Interface mutations in a minibinder designed against a halobacterial PadR family regulator

The starting design is a helical minibinder of 86 residues that sits against a PadR family transcriptional regulator from Halobacteria, mainly through its second and third helices. All structures are computed, and the outcomes reflect predictions about the interface, not measured affinities.

Target sequence: MSIRVISDLTEFQLTTLGVIAELDAREGDCYGLAIKRRLEDYYGEQVNHGRLYPNLDTLVQDGLVDKRPLDRRTNEYVLSDSGREALETRRDWINRKLNVGNDESDV

Starting design: MDEIDKKVVKYIKKYIEKAKNAKSDDEKDDAMSEIIEEIKKEVSEEELIIIYNQLAEFVYDPSNYAEFKKRYGDELVEKLIKELLQ

Predicted starting complex, target first:
């Protein structure tokens, strides 16, 4: 995963990665409707079907999400190693911004 | 086709009919939402997950067309694709 790929993620795409990570951590099946429902909980409003699926496809094409058969009629989405790296990089960036001025070397 | 496959085809057809009258992407999305609410009234949660996945993959991802033809038959799927893209 490169920093350039992370900087190109929309807020929606980054949030979608976070939802996929959450569903994986809960050991729940991560199919499209599960992702949609979790995003709707996060935003407090409906998430367009036609927005979600093209963004999932972009995340798969970028290598941040793997699309796998869950069964013969349903696919699941799995956070890739690169997708986890993208989330960790964003987490670390946020932590750095929140900790500006917390440099203990500054005496 | 089994009963769940028949339902998938039924709701693809219903979406196409509702979407023909849609004047915007938002109205197309409303049509999909109405279809999902209708499905919820007829089927279990497990069937809803299957039907919605198949419906969304057909409507929003053309790379799935070949797999749909294998599952539902070339003639039927080609007709549905043509109607969807009108």
């Amino acid at each position: 995963m490169s920093i350039r790929v992370i900087s190109d993620l929309t807020e929606f795409q980054l949030t979608t990665l976070g939802v996929i990570a959450e569903l994986d951590a809960r050991e729940g099946d991560c199919y499209g409707l599960a992702i949609k429902r979790r995003l709707e909980d996060y935003y407090g409003e409906q998430v367009n079907h036609g927005r979600l699926y093209p963004n999932l496809d972009t995340l798969v094409q970028d290598g941040l999400v793997d699309k796998r058969p869950l069964d013969r009629r349903t696919n699941e989405y799995v956070l890739s190693d690169s997708g986890r790296e993208a989330l960790e990089t964003r987490r670390d960036w946020i932590n750095r911004k929140l900790n500006v001025g917390n440099d203990e070397s500054d005496v | 086709m089994d009963e769940i496959d028949k339902k998938v085809v039924k709701y693809i057809k219903k979406y196409i009919e509702k979407a023909k009258n849609a004047k915007s992407d938002d109205e197309k999305d409303d049509a999909m939402s109405e279809i999902i609410e209708e499905i919820k009234k007829e089927v279990s949660e497990e069937e809803l997950i299957i039907i919605y996945n198949q419906l969304a993959e057909f409507v929003y991802d053309p790379s799935n067309y070949a797999e749909f033809k294998k599952r539902y038959g070339d003639e039927l799927v080609e007709k549905l694709i043509k109607e969807l893209l009108q």

Binder helix 2 gathers D29, M32 and S33 around target H49. Along helix 3, binder L48, I49, Y52, A56 and Y60 cover a surface that includes target Y31, L33, H49 and Y53. Binder D2 and D5 form salt bridges with target R73, and binder E57 and D61 with target K67.

Each step mutates the template, meaning the best design so far, and is compared with it. Mutated positions always belong to the binder.

Step 1 combines I to K at position 36 with I to P at position 50, and predicted binding is reduced. In helix 2, an isoleucine that grazes target H49 becomes a lysine close to the like charge of target R37. The proline still touches target R73 but removes a backbone hydrogen bond donor from helix 3. Repulsion, helix strain or both could be responsible.

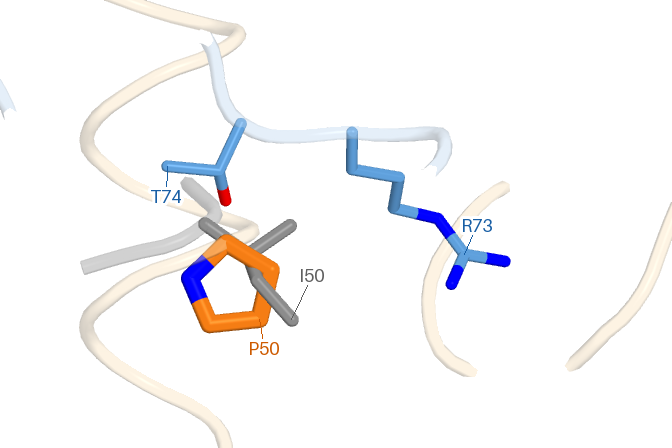
I to P at position 50 beside target R73 and T74, with the old side chain gray, the new one orange and target residues blue. Each close-up shows one of several predicted models, with close polar atoms joined by dashes; the text goes by what most predictions agree on, which may be fewer bonds.

Step 2 pairs M to Q at position 32 with I to T at position 49. Predicted affinity decreases sharply. The new residues keep their respective partners, target H49 and Y31, while binder N53 loses its hydrogen bond to the target R73 backbone. Polar side chains probably cover these rings less well than hydrophobic ones, although the two effects cannot be separated.

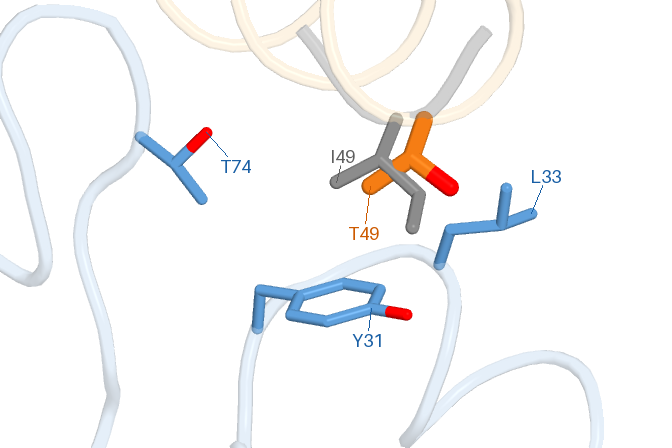
I to T at position 49, with target Y31, L33 and T74.

In step 3, D to Q at position 61 greatly improves predicted binding. The aspartate, in the loop after helix 3, pairs with target K67 but lies near the negative charge of target D57. Glutamine gives up the salt bridge, rests against target Y53 and D57, and hydrogen bonds to target Y77 and the Y53 backbone. Binder N53 also shifts toward target Y31 and G32. Relief of repulsion and a closer fit plausibly explain the gain, and Q61 enters the template.

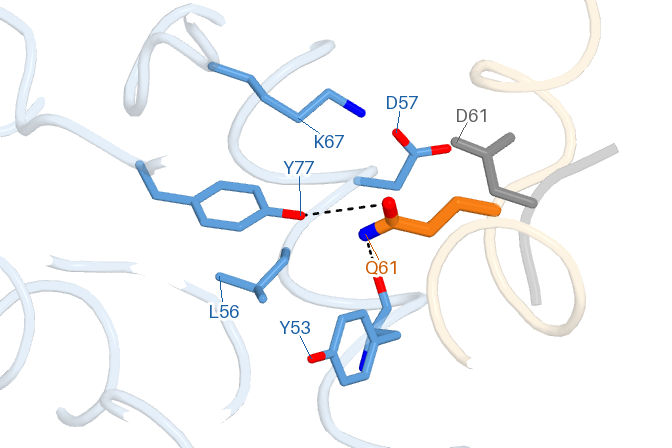
D to Q at position 61, with target Y53, D57, K67 and Y77.

Step 4, I to M at position 4, leaves predicted binding unchanged. Both side chains lie against target R73 from helix 1, which suggests that this contact accepts either a branched or a flexible hydrophobic residue. The template keeps I4.

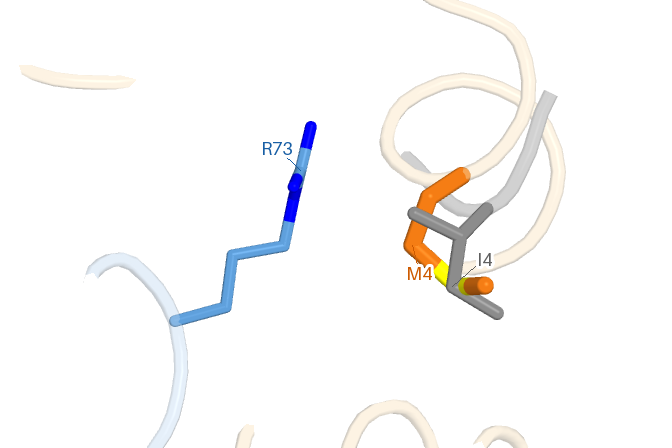
I to M at position 4, beside target R73.

Step 5 introduces D to Y at position 26 and N to Y at position 53, and predicted binding is greatly reduced. Position 26 loses a marginal contact with target N48. At position 53 in helix 3, asparagine hydrogen bonds to target Y53 and the backbone of G32 and L33, whereas tyrosine lies along target R73, T74 and N75, bonding to N75. The ring may be too large for the original site, though the mutation at 26 could contribute.

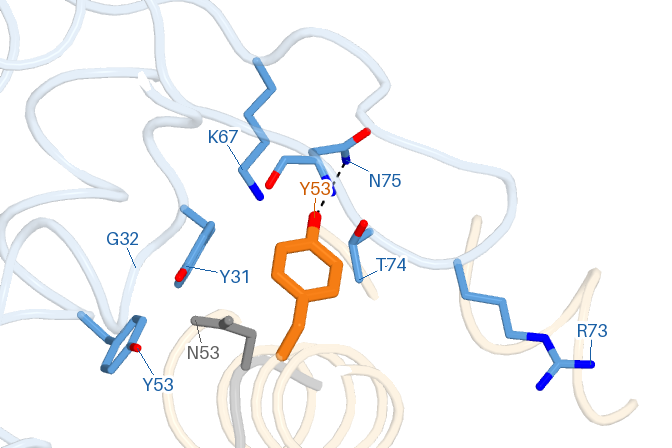
N to Y at position 53, with target G32, Y53, R73, T74 and N75.

With E to F at position 57 and N to V at position 64 in step 6, predicted affinity decreases steeply. Binder E57 hydrogen bonds to target N75 and Y77, and binder N64, in helix 4, to target K67. Phenylalanine touches target Y53, K67 and N75 without such bonds, and valine has no lasting contact. This polar patch appears to need hydrogen bonding partners.

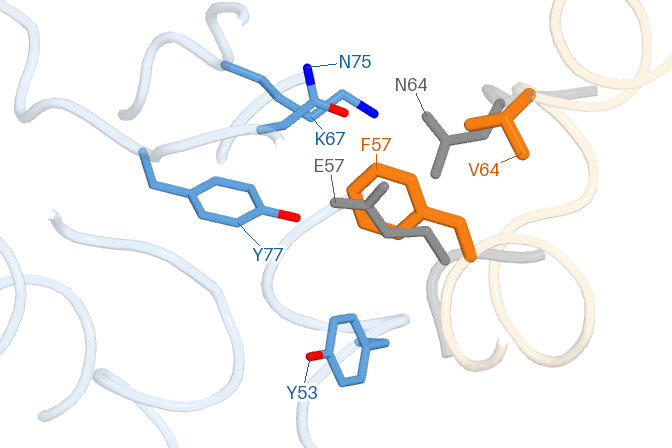
E to F at position 57 and N to V at position 64, with target Y53, K67, N75 and Y77.

Step 7 joins S to D at position 33 with Q to D at position 61. Predicted binding is reduced. Binder D33 keeps the serine's hydrogen bond to target H49 and also reaches target Q46. Binder D61 recovers its salt bridge to target K67, but loses the glutamine's contacts and again faces target D57. Given step 3, this reversal is the likely cause.

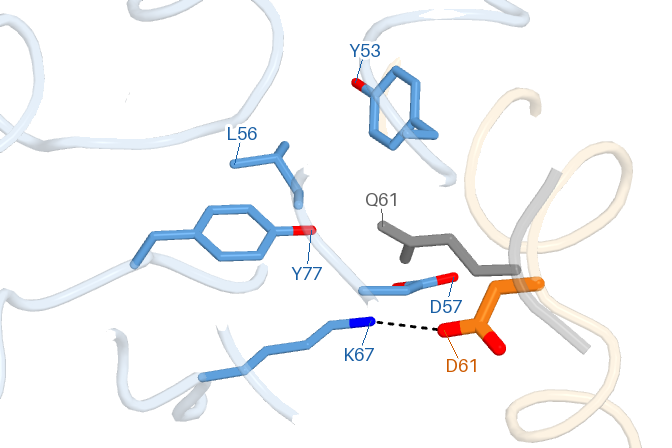
Q to D at position 61, with target Y53, D57, K67 and Y77.

After S to T at position 33 in step 8, predicted affinity is about the same. Threonine preserves the hydroxyl and its hydrogen bond to target H49. Binder Q61 loses its bond to target Y77 at no evident cost, and the template retains S33.

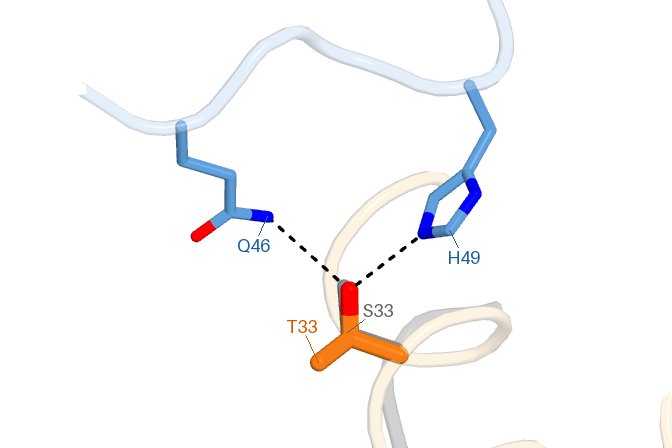
S to T at position 33, with target Q46 and H49.

Step 9 combines I to V at position 36 with N to D at position 53, and predicted affinity increases. The smaller valine only brushes target H49. Aspartate keeps the hydrogen bond to target Y53 but leaves target Y31, G32 and L33 to touch T74 and bond with the N75 backbone. Binder E57 gains a salt bridge to target K67 while losing its bond to target Y77. A compact acid may suit this polar site near basic target residues, but neither mutation is tested alone. Both pass into the template.

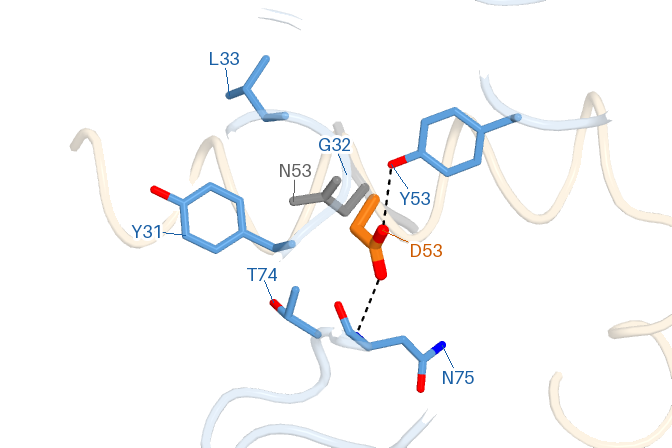
N to D at position 53, with target Y31, G32, L33, Y53, T74 and N75.

In step 10, D to A at position 5 and D to H at position 53 together reduce predicted binding. Alanine removes a salt bridge between helix 1 and target R73. Histidine maintains the bond to the target N75 backbone but not the one to target Y53. Either loss could matter, as each mutation removes an acid near the target's basic strands.

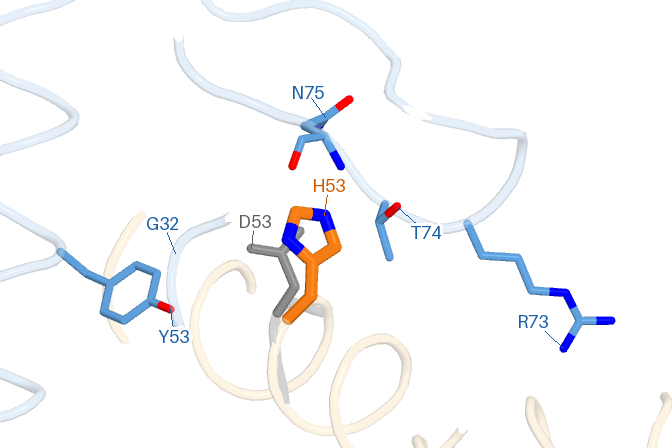
D to H at position 53, with target Y53, T74 and N75.

Step 11 changes Q to M at position 61, and predicted binding is unchanged. Methionine lies against target Y53 and D57 without the glutamine's hydrogen bonds to target K67 and the Y53 backbone. Binder D53 meanwhile moves toward target G32 and L33. Filling this space without a negative charge seems to matter more than the hydrogen bonds. Q61 stays in the template.

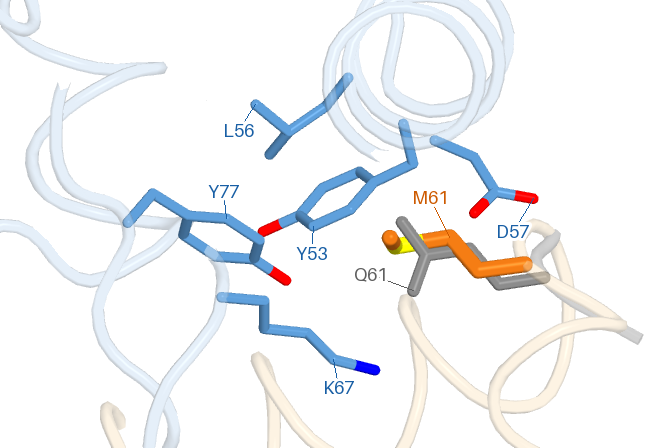
Q to M at position 61, with target Y53, D57 and K67.

Step 12 applies S to T at position 33 to the current template, with no appreciable change in predicted affinity. Threonine here bonds to target Q46 as well as H49, so an added hydrogen bond need not bring a gain. The mutation is not carried forward.

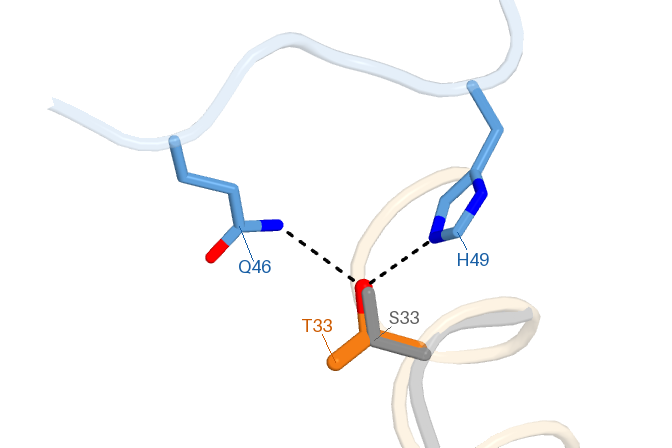
S to T at position 33, beside target Q46 and H49.

Step 13 makes Q to Y at position 54 and Y to D at position 60, and predicted binding is strongly reduced. Binder Y54 keeps the hydrogen bond to the target R73 backbone and also leans on that residue. At the end of helix 3, binder Y60 spans target H49, G50, Y53 and P54; aspartate bonds to H49 but no longer covers G50. Binder D29 and S33 also lose hydrogen bonds to this patch. Removal of the ring is the more likely cause, although it is not isolated.

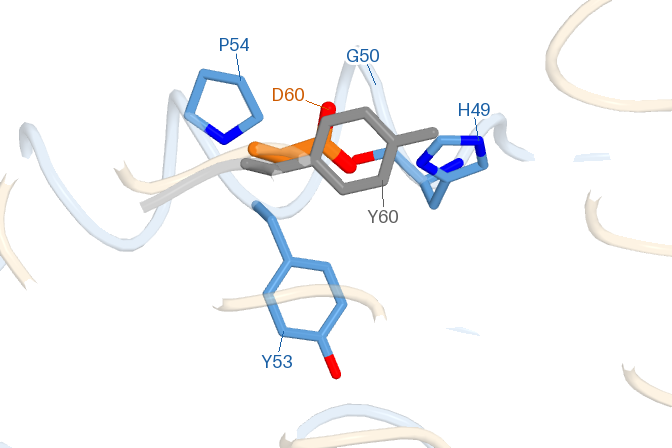
Y to D at position 60, with target H49, G50, Y53 and P54.

Step 14 pairs I to L at position 50 with Q to E at position 61. The decrease in predicted affinity is large. Leucine maintains contact with target R73. Glutamate has nearly the shape of glutamine and forms a salt bridge to target K67, yet it returns a negative charge to the vicinity of target D57. This fits the repulsion inferred for aspartate, though leucine may share the cost.

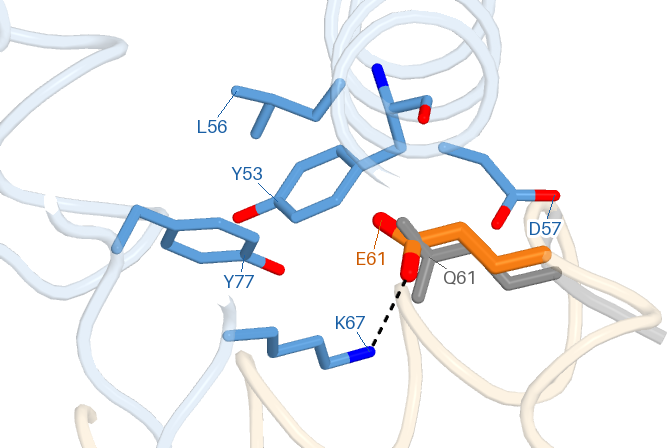
Q to E at position 61, with target Y53, D57 and K67.

With D to L at position 5 and D to A at position 29 in step 15, predicted binding is reduced. Leucine touches target R73 but cannot replace the salt bridge. Binder D29 fits against target N48 and H49 and bonds to the backbone of H49 and G50, as aspartate often does at the start of a helix. Alanine scarcely reaches this site. The loss of either acid could account for the result.

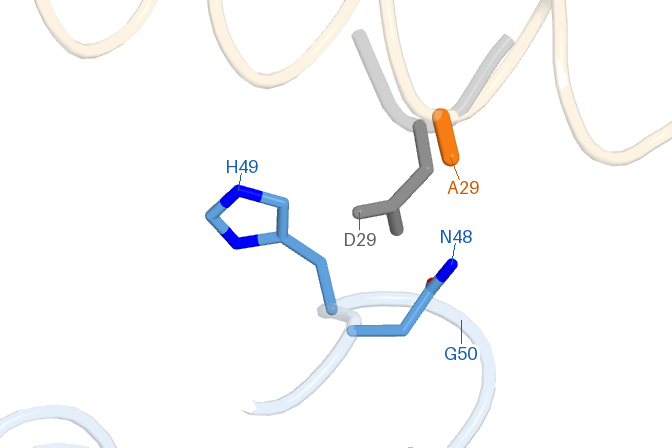
D to A at position 29, with target N48, H49 and G50.

Step 16, I to V at position 50, leaves predicted affinity essentially level. The shorter side chain still meets target R73, and binder D5 gains a salt bridge to target R72. The extra carbon of isoleucine appears dispensable, but the template keeps I50.

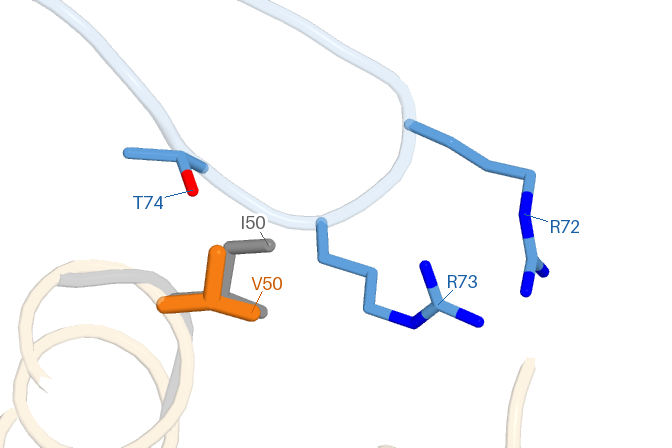
I to V at position 50, with target R72, R73 and T74.

In step 17, the mutation is E to D at position 75, and predicted binding is unchanged. Neither residue makes a persistent contact with the target from helix 5, and the charge is conserved. The template remains as it is.

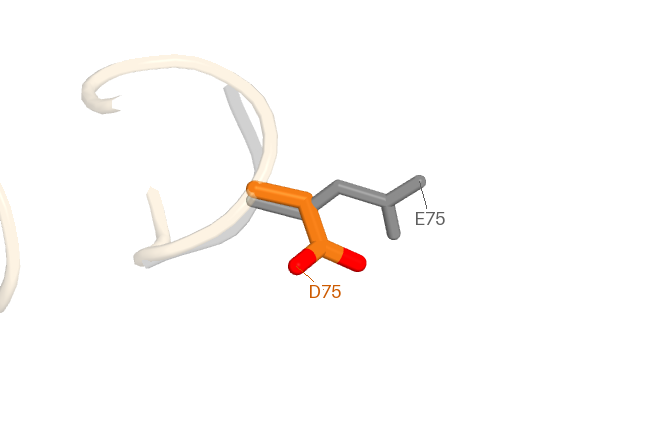
E to D at position 75, with no target residue near enough to be drawn.

Step 18 combines I to Q at position 49 with Q to L at position 61, and predicted affinity decreases greatly. Binder Q49 still touches target Y31, now with a polar side chain. Leucine contacts target Y53 and D57 without hydrogen bonding, and binder D53 and E57 lose their bonds to target N75. The tolerance of methionine at 61 and the result of step 2 point toward position 49, but branched leucine may also fit poorly.

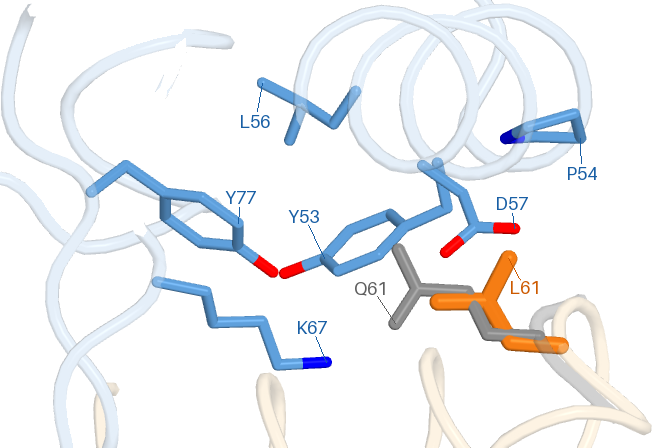
Q to L at position 61, with target Y53, D57, K67 and Y77.

The best design overall is the template from step 9, carrying I to V at position 36, N to D at position 53 and D to Q at position 61. Its predicted binding is greatly improved over the start, and its interface is modelled with confidence.

Final design: MDEIDKKVVKYIKKYIEKAKNAKSDDEKDDAMSEIVEEIKKEVSEEELIIIYDQLAEFVYQPSNYAEFKKRYGDELVEKLIKELLQ

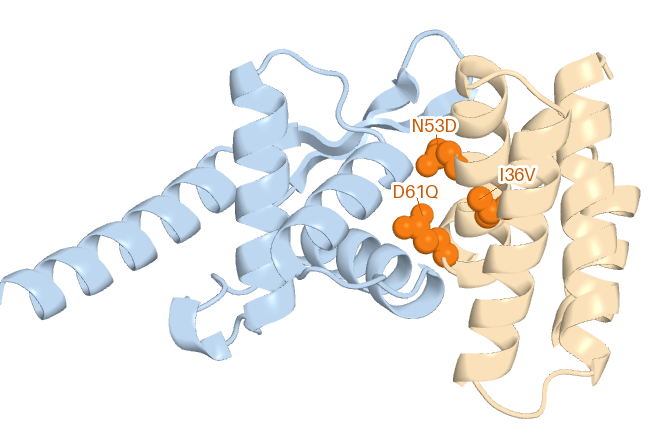
The whole final complex, with the target pale blue, the binder pale orange and the side chains that differ from the start as orange spheres.

The predictions favor a binder with a hydrophobic and aromatic center bordered by well-placed polar groups. The clearest preference is at position 61, where an uncharged, flexible glutamine or methionine suits the space beside target D57. The other preferences rest largely on paired mutations and are less certain. They include a hydrophobic residue at 49 against target Y31, tyrosine at 60 over target H49 and Y53, and a compact hydrogen bond acceptor at 53, with aspartate favored in combination with valine at 36. Acids are favored at 5 for target R73, at 29 for the target H49 and G50 backbone, and at 57 for target K67 and N75. Binder L48 and Y52 also line the interface but are not varied.

Conservative mutations at 4, 33, 50 and 75 can be accommodated without predicted gain. The predictions disfavor an acid at 61, even when it forms a salt bridge. They also weigh against designs with rings at 53, polar residues at 32 or 49, aspartate at 60, nonpolar residues at 57 and 64, or lysine at 36 together with proline at 50.